The target is a PemK/MazF family toxin from a type II toxin-antitoxin system of a Campylobacteraceae bacterium.

Target sequence: MKRIEQGDIYLVNFGRKYNSEIGKIRPAVIVQHDMLNRTLPHVRYKGVLVVPLTTDDVITEYKITVSKRENLHKDSFIIANWICTIDYTHILFEKGRLTKLRAQEIEELKKRICALM

Starting binder, a 69-residue minibinder: SEEELIEEYDELLQGFFEAEEEFEEEMEELEENGADEDELQQQERFAIILVAIYIKKMLKAMFKLDKKS

A model of the two together, with the target as the first chain:
């Protein structure tokens, strides 16, 4: 089982979902705590909490800009209120990790998610 | 404890994936029975609300883990 870490950005196949606005395949950042990531091989339900990215400059207070870097080839936006859970097997590992958020970016994202609650 | 939070999270994931599976089954049944677009959209909106409840509970559990790390 491939190891994932909080802040990793992968391509994810969201497929047909109850919320079709997210789309089928899109970059997403893993937001769950690394303890949950480390226990994935040992749990029944391999859900991963993620937040999708978009290249559309959507006007929202929940937007965090991620400039292009590494294998993320376009400036992108994390839309915190699009947070959802996906099955680990929907992560497209064959496409490789696109990039990883810096610690300060992870903390900012967590603050935006917390504000939604 | 961390173990209690992990177990709570696993139970929430069970509920979430069961809700997704039930949604897929209901949509299949509606389509087989010739349900119109309005009936399908109503089921989709119900599922969106139910899933949002699970996501909010998962977020609360996740932030407890962050606080303890």
């Amino acid at each position: 089982m491939k190891r994932i870490e909080q802040g990793d950005i992968y391509l994810v196949n969201f497929g047909r979902k109850y919320n079709s606005e997210i789309g089928k395949i899109r970059p997403a950042v893993i937001v769950q705590h690394d303890m949950l990531n480390r226990t994935l091989p040992h749990v029944r339900y391999k859900g991963v909490l993620v937040v999708p990215l978009t290249t559309d400059d959507v006007i929202t207070e929940y937007k965090i800009t991620v400039s292009k870097r590494e294998n993320l080839h376009k400036d992108s936006f994390i839309i915190a209120n699009w947070i959802c859970t996906i099955d680990y097997t929907h992560i497209l590992f064959e496409k490789g990790r696109l990039t990883k958020l810096r610690a300060q970016e992870i903390e900012e994202l967590k603050k935006r998610i917390c504000a939604l609650m | 404890s961390e173990e209690e939070l992990i177990e709570e999270y696993d139970e929430l994931l069970q509920g979430f994936f069961e809700a997704e599976e039930e949604f897929e089954e209901e949509m299949e049944e509606l389509e087989e029975n010739g349900a119109d677009e309005d009936e399908l959209q109503q089921q989709e909106r119900f599922a969106i609300i139910l899933v949002a409840i699970y996501i909010k509970k998962m977020l609360k559990a996740m932030f407890k883990l962050d606080k303890k790390s």

The site on the target ran from K17 and Y18, across Y45, G47, L49 and I83 to T85, to helical patches around L36 and from K110 to C114, with M117 beside the latter. The binder lay against it with two helices. All structures and binding effects here are model predictions, not experimental findings.

## Candidate 1: M27→L

M27, in the binder's first helix, only grazed the target's R16. With M27→L, predicted binding dropped. Leucine kept no steady contact with the target. Its shorter reach may have mattered, though so faint a contact explains little.

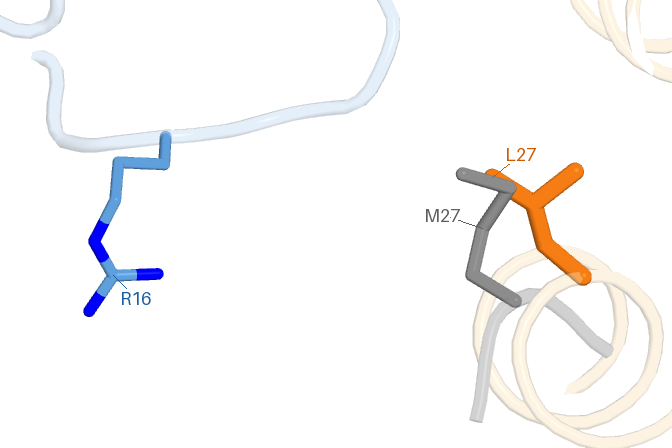
M27→L near the target's R16, with the old side chain gray, the new one orange and target residues blue, as in all close-ups. These views use one predicted model apiece and draw its polar contacts as dashes; the description keeps to bonds found in a majority of the models.

## Candidate 2: M58→F

M58, in the binder's second helix, brushed the target's T85. The M58→F variant had far lower predicted affinity than the incumbent, still the starting design. It could not be placed reliably on the target, perhaps because a rigid ring did not fit where flexible methionine had.

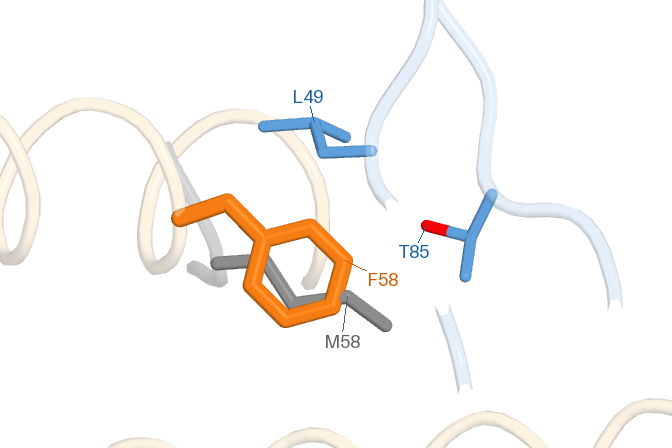
M58→F with the target's L49 and T85.

## Candidate 3: L13→F

The binder's L13, in the first helix, rested against the target's Y45 and G47. With L13→F, the complex was predicted to form less readily, and its geometry was uncertain. Glycine lets a partner come close to the target's backbone, so there may have been little room for extra bulk.

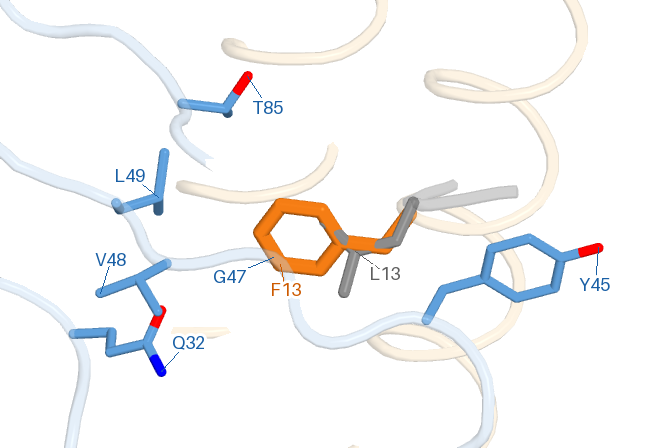
L13→F with the target's Q32, Y45, G47, V48, L49 and T85.

## Candidate 4: E44→T

E44, in the binder's second helix, lay against the target's Y18. On mutation to threonine, modelled binding fell. The shorter side chain made no lasting contact, and as a β-branched residue it may also have suited the helix less well.

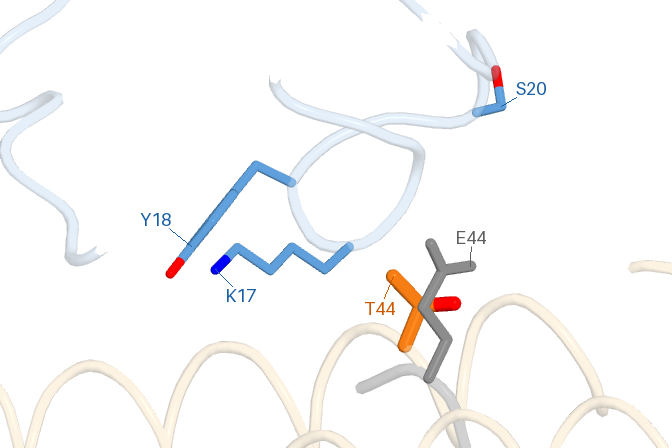
E44→T with the target's K17, Y18 and S20.

## Candidate 5: F16→L + A47→K + D66→E

The binder's F16 touched the target's Y18 and T85, its A47 skimmed Y18, and its D66 formed a salt bridge with K110. Predicted affinity increased, and this candidate became the incumbent.

L16 kept only T85, and K47 had no steady partner. E66 kept the salt bridge, while also hydrogen-bonding to the target's Q6 and lying against H33. Elsewhere, the binder's I6 gained L36, its V51 lost Y18 and its K60 largely lost M117. Glutamate's extra reach is a plausible source of the gain, but the three mutations were not separated.

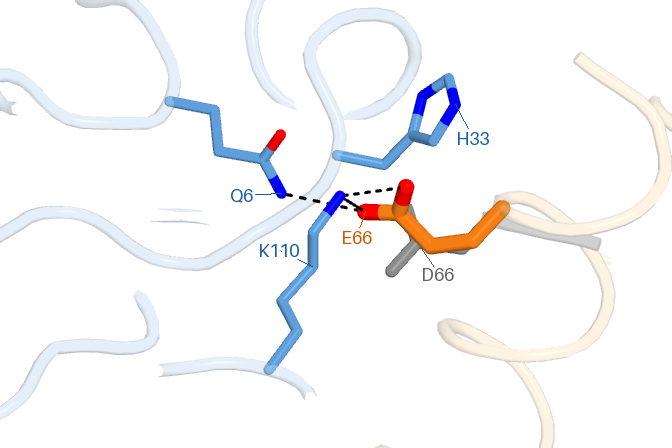
D66→E with the target's Q6, H33 and K110.

## Candidate 6: I55→V

I55, in the binder's second helix, sat against the target's C84. With I55→V, the complex was expected to form much less readily. Valine touched I83 instead, and the binder's Y9 gained a hydrogen bond to Q32. Losing a methyl group may have loosened the fit in this particular background, but the contacts do not account for so large a drop.

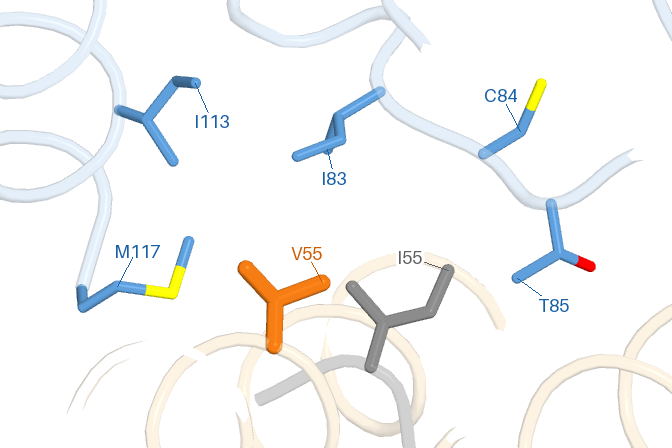
I55→V with the target's I83, C84, T85, I113 and M117.

## Candidate 7: E24→L + L59→I + L65→T

The binder's E24 contacted the target's K17, L59 nestled among I83, I113 and M117, and L65 covered H33 and L36. Predicted binding dropped sharply, and no dependable binding mode emerged. Removing a charge near lysine, reshaping a central leucine or putting a polar group beside L36 could each have contributed.

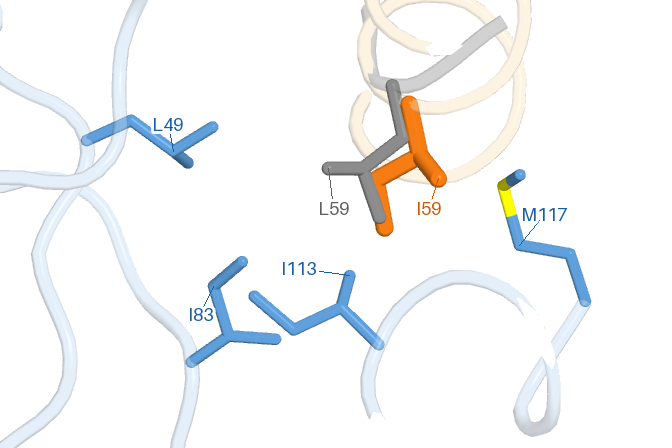
L59→I, laid onto the earlier design's pose, with the target's L49, I83, I113 and M117.

## Candidate 8: Q14→L + K60→D + L65→F

The binder's Q14 leaned on the target's Y45, K60 was in faint contact with M117, and L65 met H33 and L36. Computed affinity was far below the incumbent's, and the binder's placement was uncertain. Aspartate is a poor helix former and phenylalanine may have been too bulky, but no single mutation could be blamed.

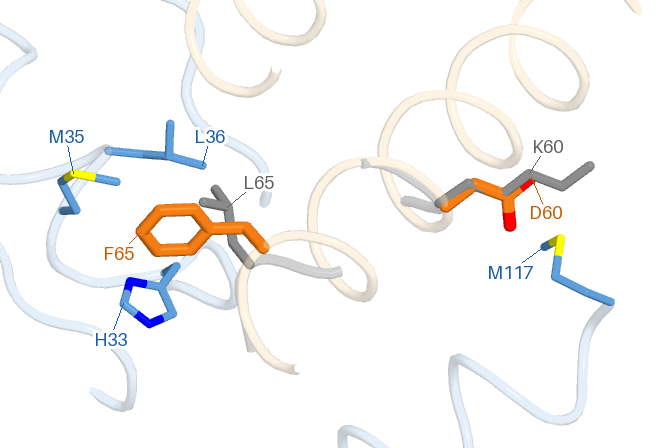
L65→F and K60→D with the target's H33, M35, L36 and M117.

## Candidate 9: E66→Q

The binder's E66 engaged the target's Q6, H33 and K110. With E66→Q, the complex was predicted to form less readily. Glutamine still lay against H33 and K110 but lost both the salt bridge and the hydrogen bond to Q6, which a new bond from the binder's Y9 to Q32 did not offset. Since the two side chains are nearly the same size, the negative charge probably mattered.

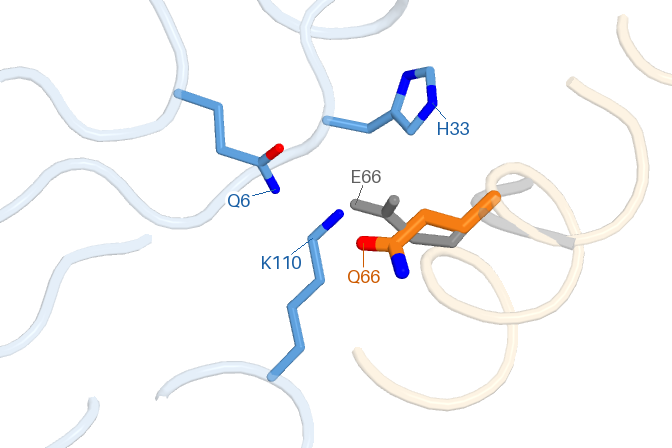
E66→Q with the target's Q6, H33 and K110.

## Candidate 10: E44→R

In the incumbent, E44 no longer had a stable contact with the target. With E44→R, modelled binding held about steady, and the mutation was not kept. Arginine found no partner either, although the binder's I6 reached T39 and its Y9 hydrogen-bonded to Q32. Charge seemed unimportant here, and a long, helix-friendly residue may have served where threonine had not.

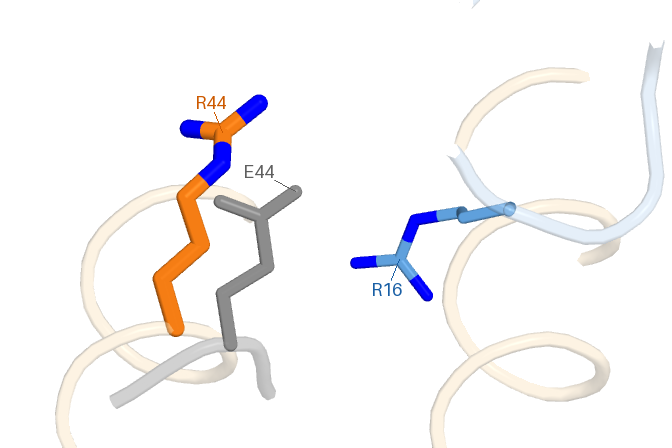
E44→R near the target's R16.

## Candidate 11: L59→M

The binder's L59 filled the hydrophobic patch formed by the target's I83, I113 and M117. The L59→M variant had much lower predicted affinity than the incumbent. Methionine kept I113 and M117 but lost I83, suggesting that the patch needed leucine's branched shape as well as its hydrophobicity.

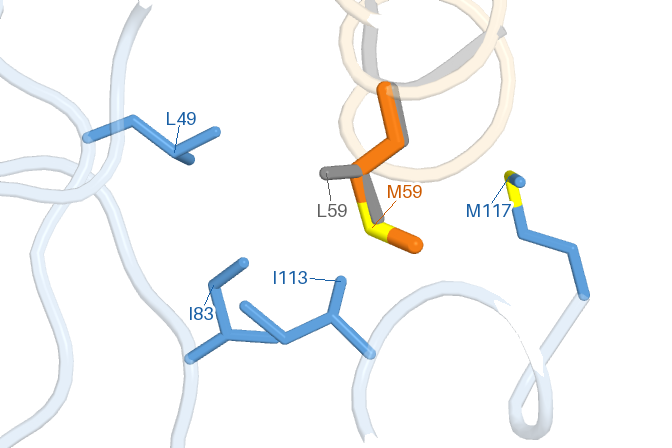
L59→M with the target's L49, I83, I113 and M117.

## Candidate 12: D10→L

D10, in the binder's first helix, touched the target's V43. With D10→L, the complex was predicted to form more readily, and this became the incumbent.

Leucine covered both T39 and V43. Elsewhere, the binder's Y9 hydrogen-bonded to Q32, L59 reached L49 and M62 reached V31. The likely reason for the gain is that a nonpolar side chain replaced a charge that was costly to bury against valine.

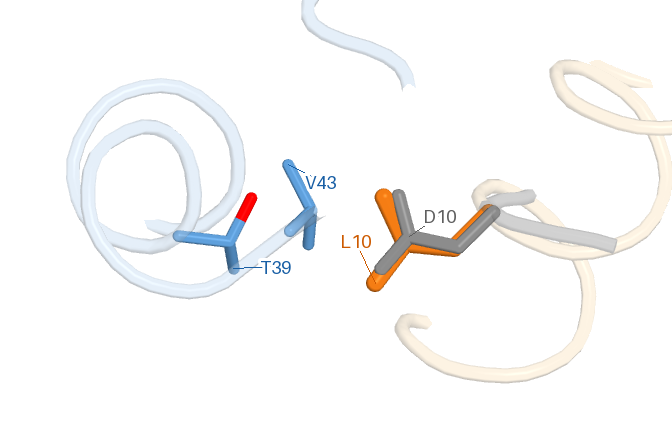
D10→L with the target's T39 and V43.

## Candidate 13: L13→F + I55→Y + E66→N

The binder's L13 contacted the target's G47, I55 contacted I83 and C84, and E66 held Q6, H33 and K110. Binding fell steeply, per the model.

F13 spread over Y45, G47 and T85, while Y55 met L49, C84 and T85, hydrogen-bonding to the last. N66 merely touched K110. The binder's L10 traded T39 for L36 and M62 gained H33, but Y9 lost its bond to Q32 and L59 lost L49. The added rings may have displaced their neighbours, and the lost salt bridge probably hurt too.

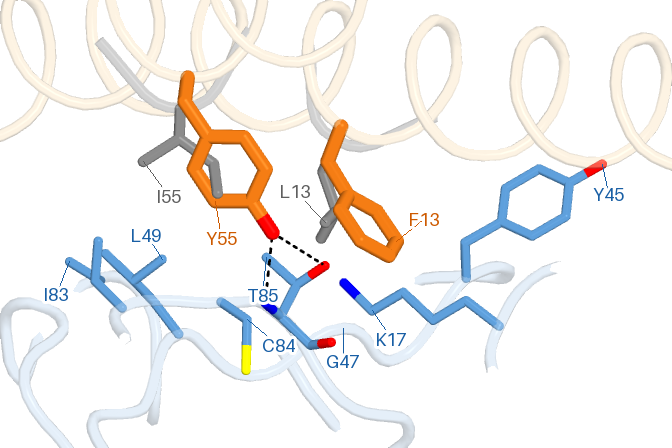
I55→Y and L13→F with the target's K17, Y45, G47, L49, I83, C84 and T85.

## Candidate 14: E2→P + L13→V + I55→V

E2, at the start of the binder's first helix, lay against the target's M35, while L13 touched G47 and I55 touched I83 and C84. Predicted affinity rose above the incumbent's, and all three mutations were carried forward.

P2 only grazed M35, V13 met Y45, and V55 lightly brushed L49, I83 and T85. The binder's F17 gained D87, while E20 lost its salt bridge to K17 and M62 lost V31. I55→V alone had been strongly unfavorable in an earlier background, so its effect appeared to depend on context. Shrinking positions 13 and 55 together may have let the helices settle differently, though the proline's share is unknown.

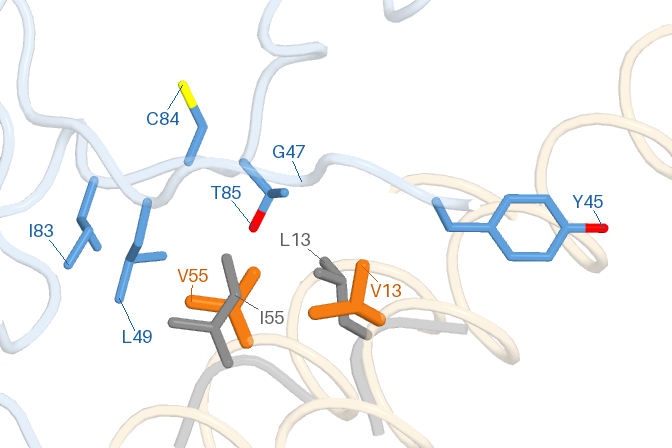
I55→V and L13→V with the target's Y45, G47, L49, I83, C84 and T85.

## Candidate 15: Y9→F + E24→L + L59→M

The binder's Y9 hydrogen-bonded to the target's Q32 and touched L36, E24 formed a salt bridge with R16, and L59 contacted L49, I83, I113 and M117. After these mutations, the complex was expected to form far less readily.

F9 lay against Q32, L36 and L49 without the hydrogen bond, and L24 touched K17 in place of the salt bridge. M59 left L49 and I83, gaining K110 and C114. The binder's V13 gained G47 and its L10 lost T39. Methionine's departure from I83 echoed candidate 11, but the lost polar bonds may also have counted.

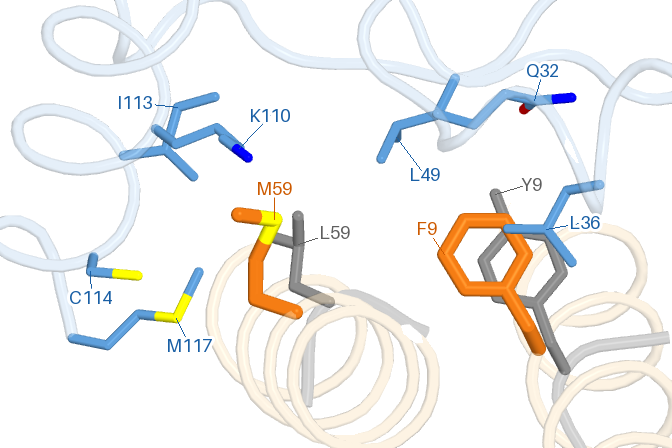
L59→M and Y9→F with the target's Q32, L36, L49, K110, I113, C114 and M117.

## Candidate 16: E24→Y

The binder's E24 was paired with the target's R16. With E24→Y, predicted binding stayed about level, and the incumbent remained. Tyrosine hydrogen-bonded to R16 and lay against Y18, which the binder's E31 now also touched. These contacts seem to have roughly repaid the lost salt bridge.

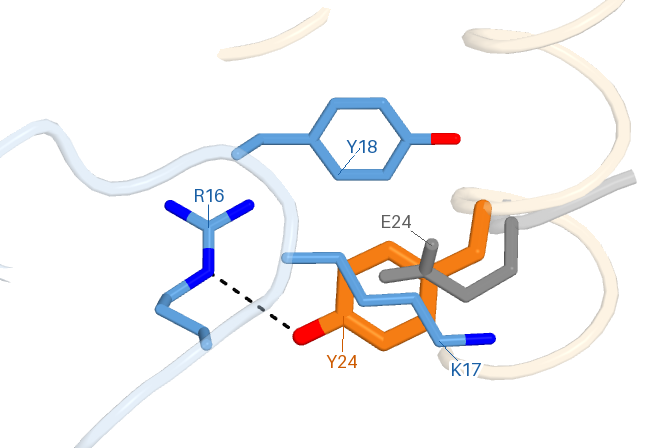
E24→Y with the target's R16, K17 and Y18.

## Candidate 17: E24→Y + K47→V + L65→V

Besides E24's salt bridge to R16, the binder's L65 spanned the target's H33, M35 and L36, while K47 had no regular partner. Computed affinity decreased relative to the incumbent.

Y24 hydrogen-bonded to the backbone of R16, V47 touched Y18, and V65 kept only M35. The binder's E20 gained a hydrogen bond to Y18 and its M62 reached L36. As E24→Y alone had been neutral, the valines are the likelier cause, through lost coverage at position 65 or weaker helix formation.

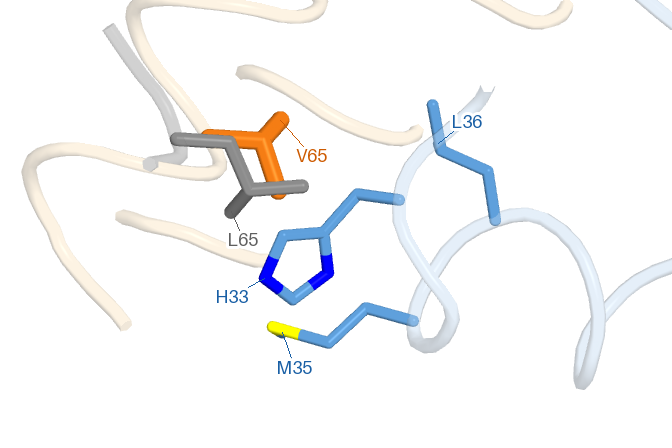
L65→V with the target's H33, M35 and L36.

## Candidate 18: E31→R

E31, in the binder's first helix, made no persistent contact with the target. With E31→R, the complex was predicted to form about as readily, and the mutation was not adopted. Arginine also stayed clear, probably explaining the tolerance, although the binder's E20 regained its salt bridge to K17.

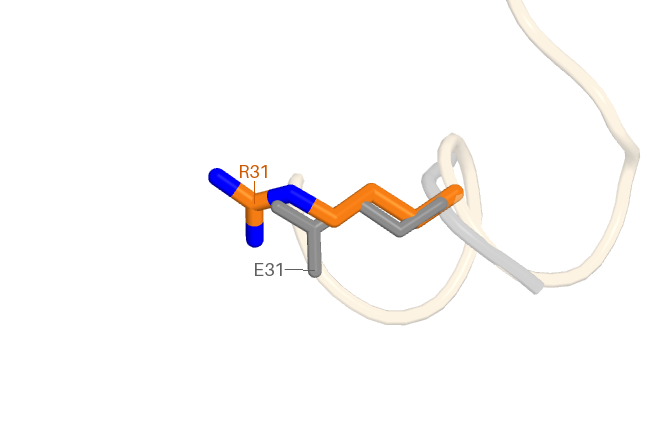
E31→R, with no target residue close enough to be drawn.

## Candidate 19: E3→P

The binder's E3 had no settled contact with the target. With E3→P, modelled binding was essentially unchanged, and the incumbent stayed. Proline made no steady contact either, though the binder's M62 picked up L36. Proline is often tolerated in a helix's first turn, which may be why it cost nothing evident.

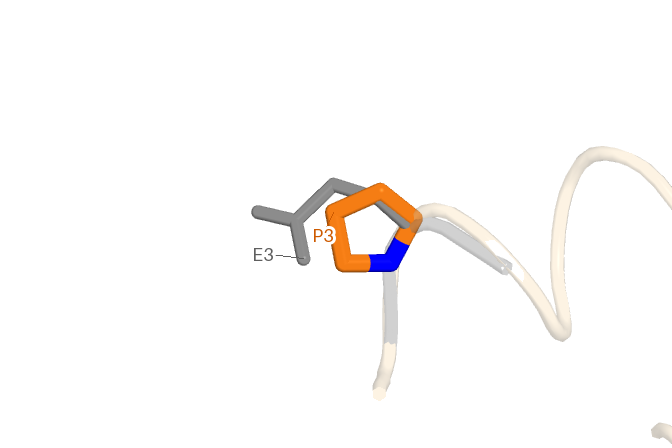
E3→P, with no target residue close enough to be drawn.

## What the predictions favor

The best design was candidate 14, carrying E2→P + D10→L + L13→V + F16→L + A47→K + I55→V + D66→E. Its predicted binding was far better than the starting design's, and its interface was modelled with confidence.

Final sequence: SPEELIEEYLELVQGLFEAEEEFEEEMEELEENGADEDELQQQERFKIILVAIYVKKMLKAMFKLEKKS

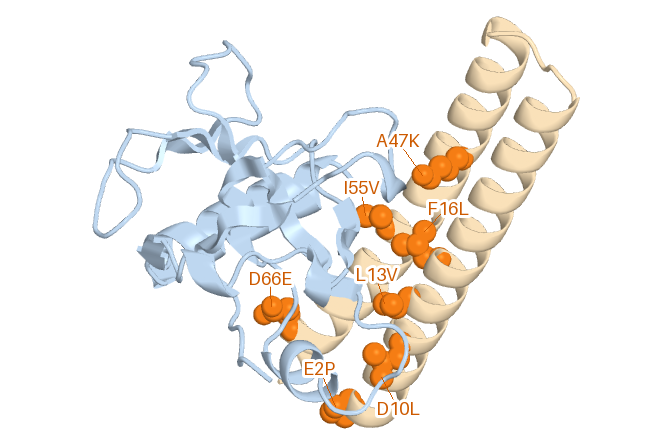
The final complex, with the target pale blue, the binder pale orange and side chains that differ from the start as orange spheres.

On the binder's second helix, the predictions favored leucine at 59 against the target's L49, I83, I113 and M117, next to F63, which covered K110, I113, C114 and M117 and was never varied. They favored glutamate at 66, with the charge to pair with K110 and the reach for Q6. Leucine at 65 spanned H33, M35 and L36, and every replacement lost ground, though always alongside other mutations.

On the first helix, the clearest preference was for leucine over aspartate at 10, facing the target's T39 and V43. The binder's I6, Y9, Q14, L16 and F17 completed this face, with Y9 hydrogen-bonding to Q32. Position 24 accepted either glutamate or tyrosine as a partner for R16. Valines at 13 and 55 were favored as part of a combination, but valine at 55 was not on its own.

The predictions argued against aromatic rings at 13 and 58, and possibly 55, against methionine at 59, threonine at 44 or leucine at 27, and against removing the charge at 66. Substitutions away from the interface, at 3 and 31, made little difference.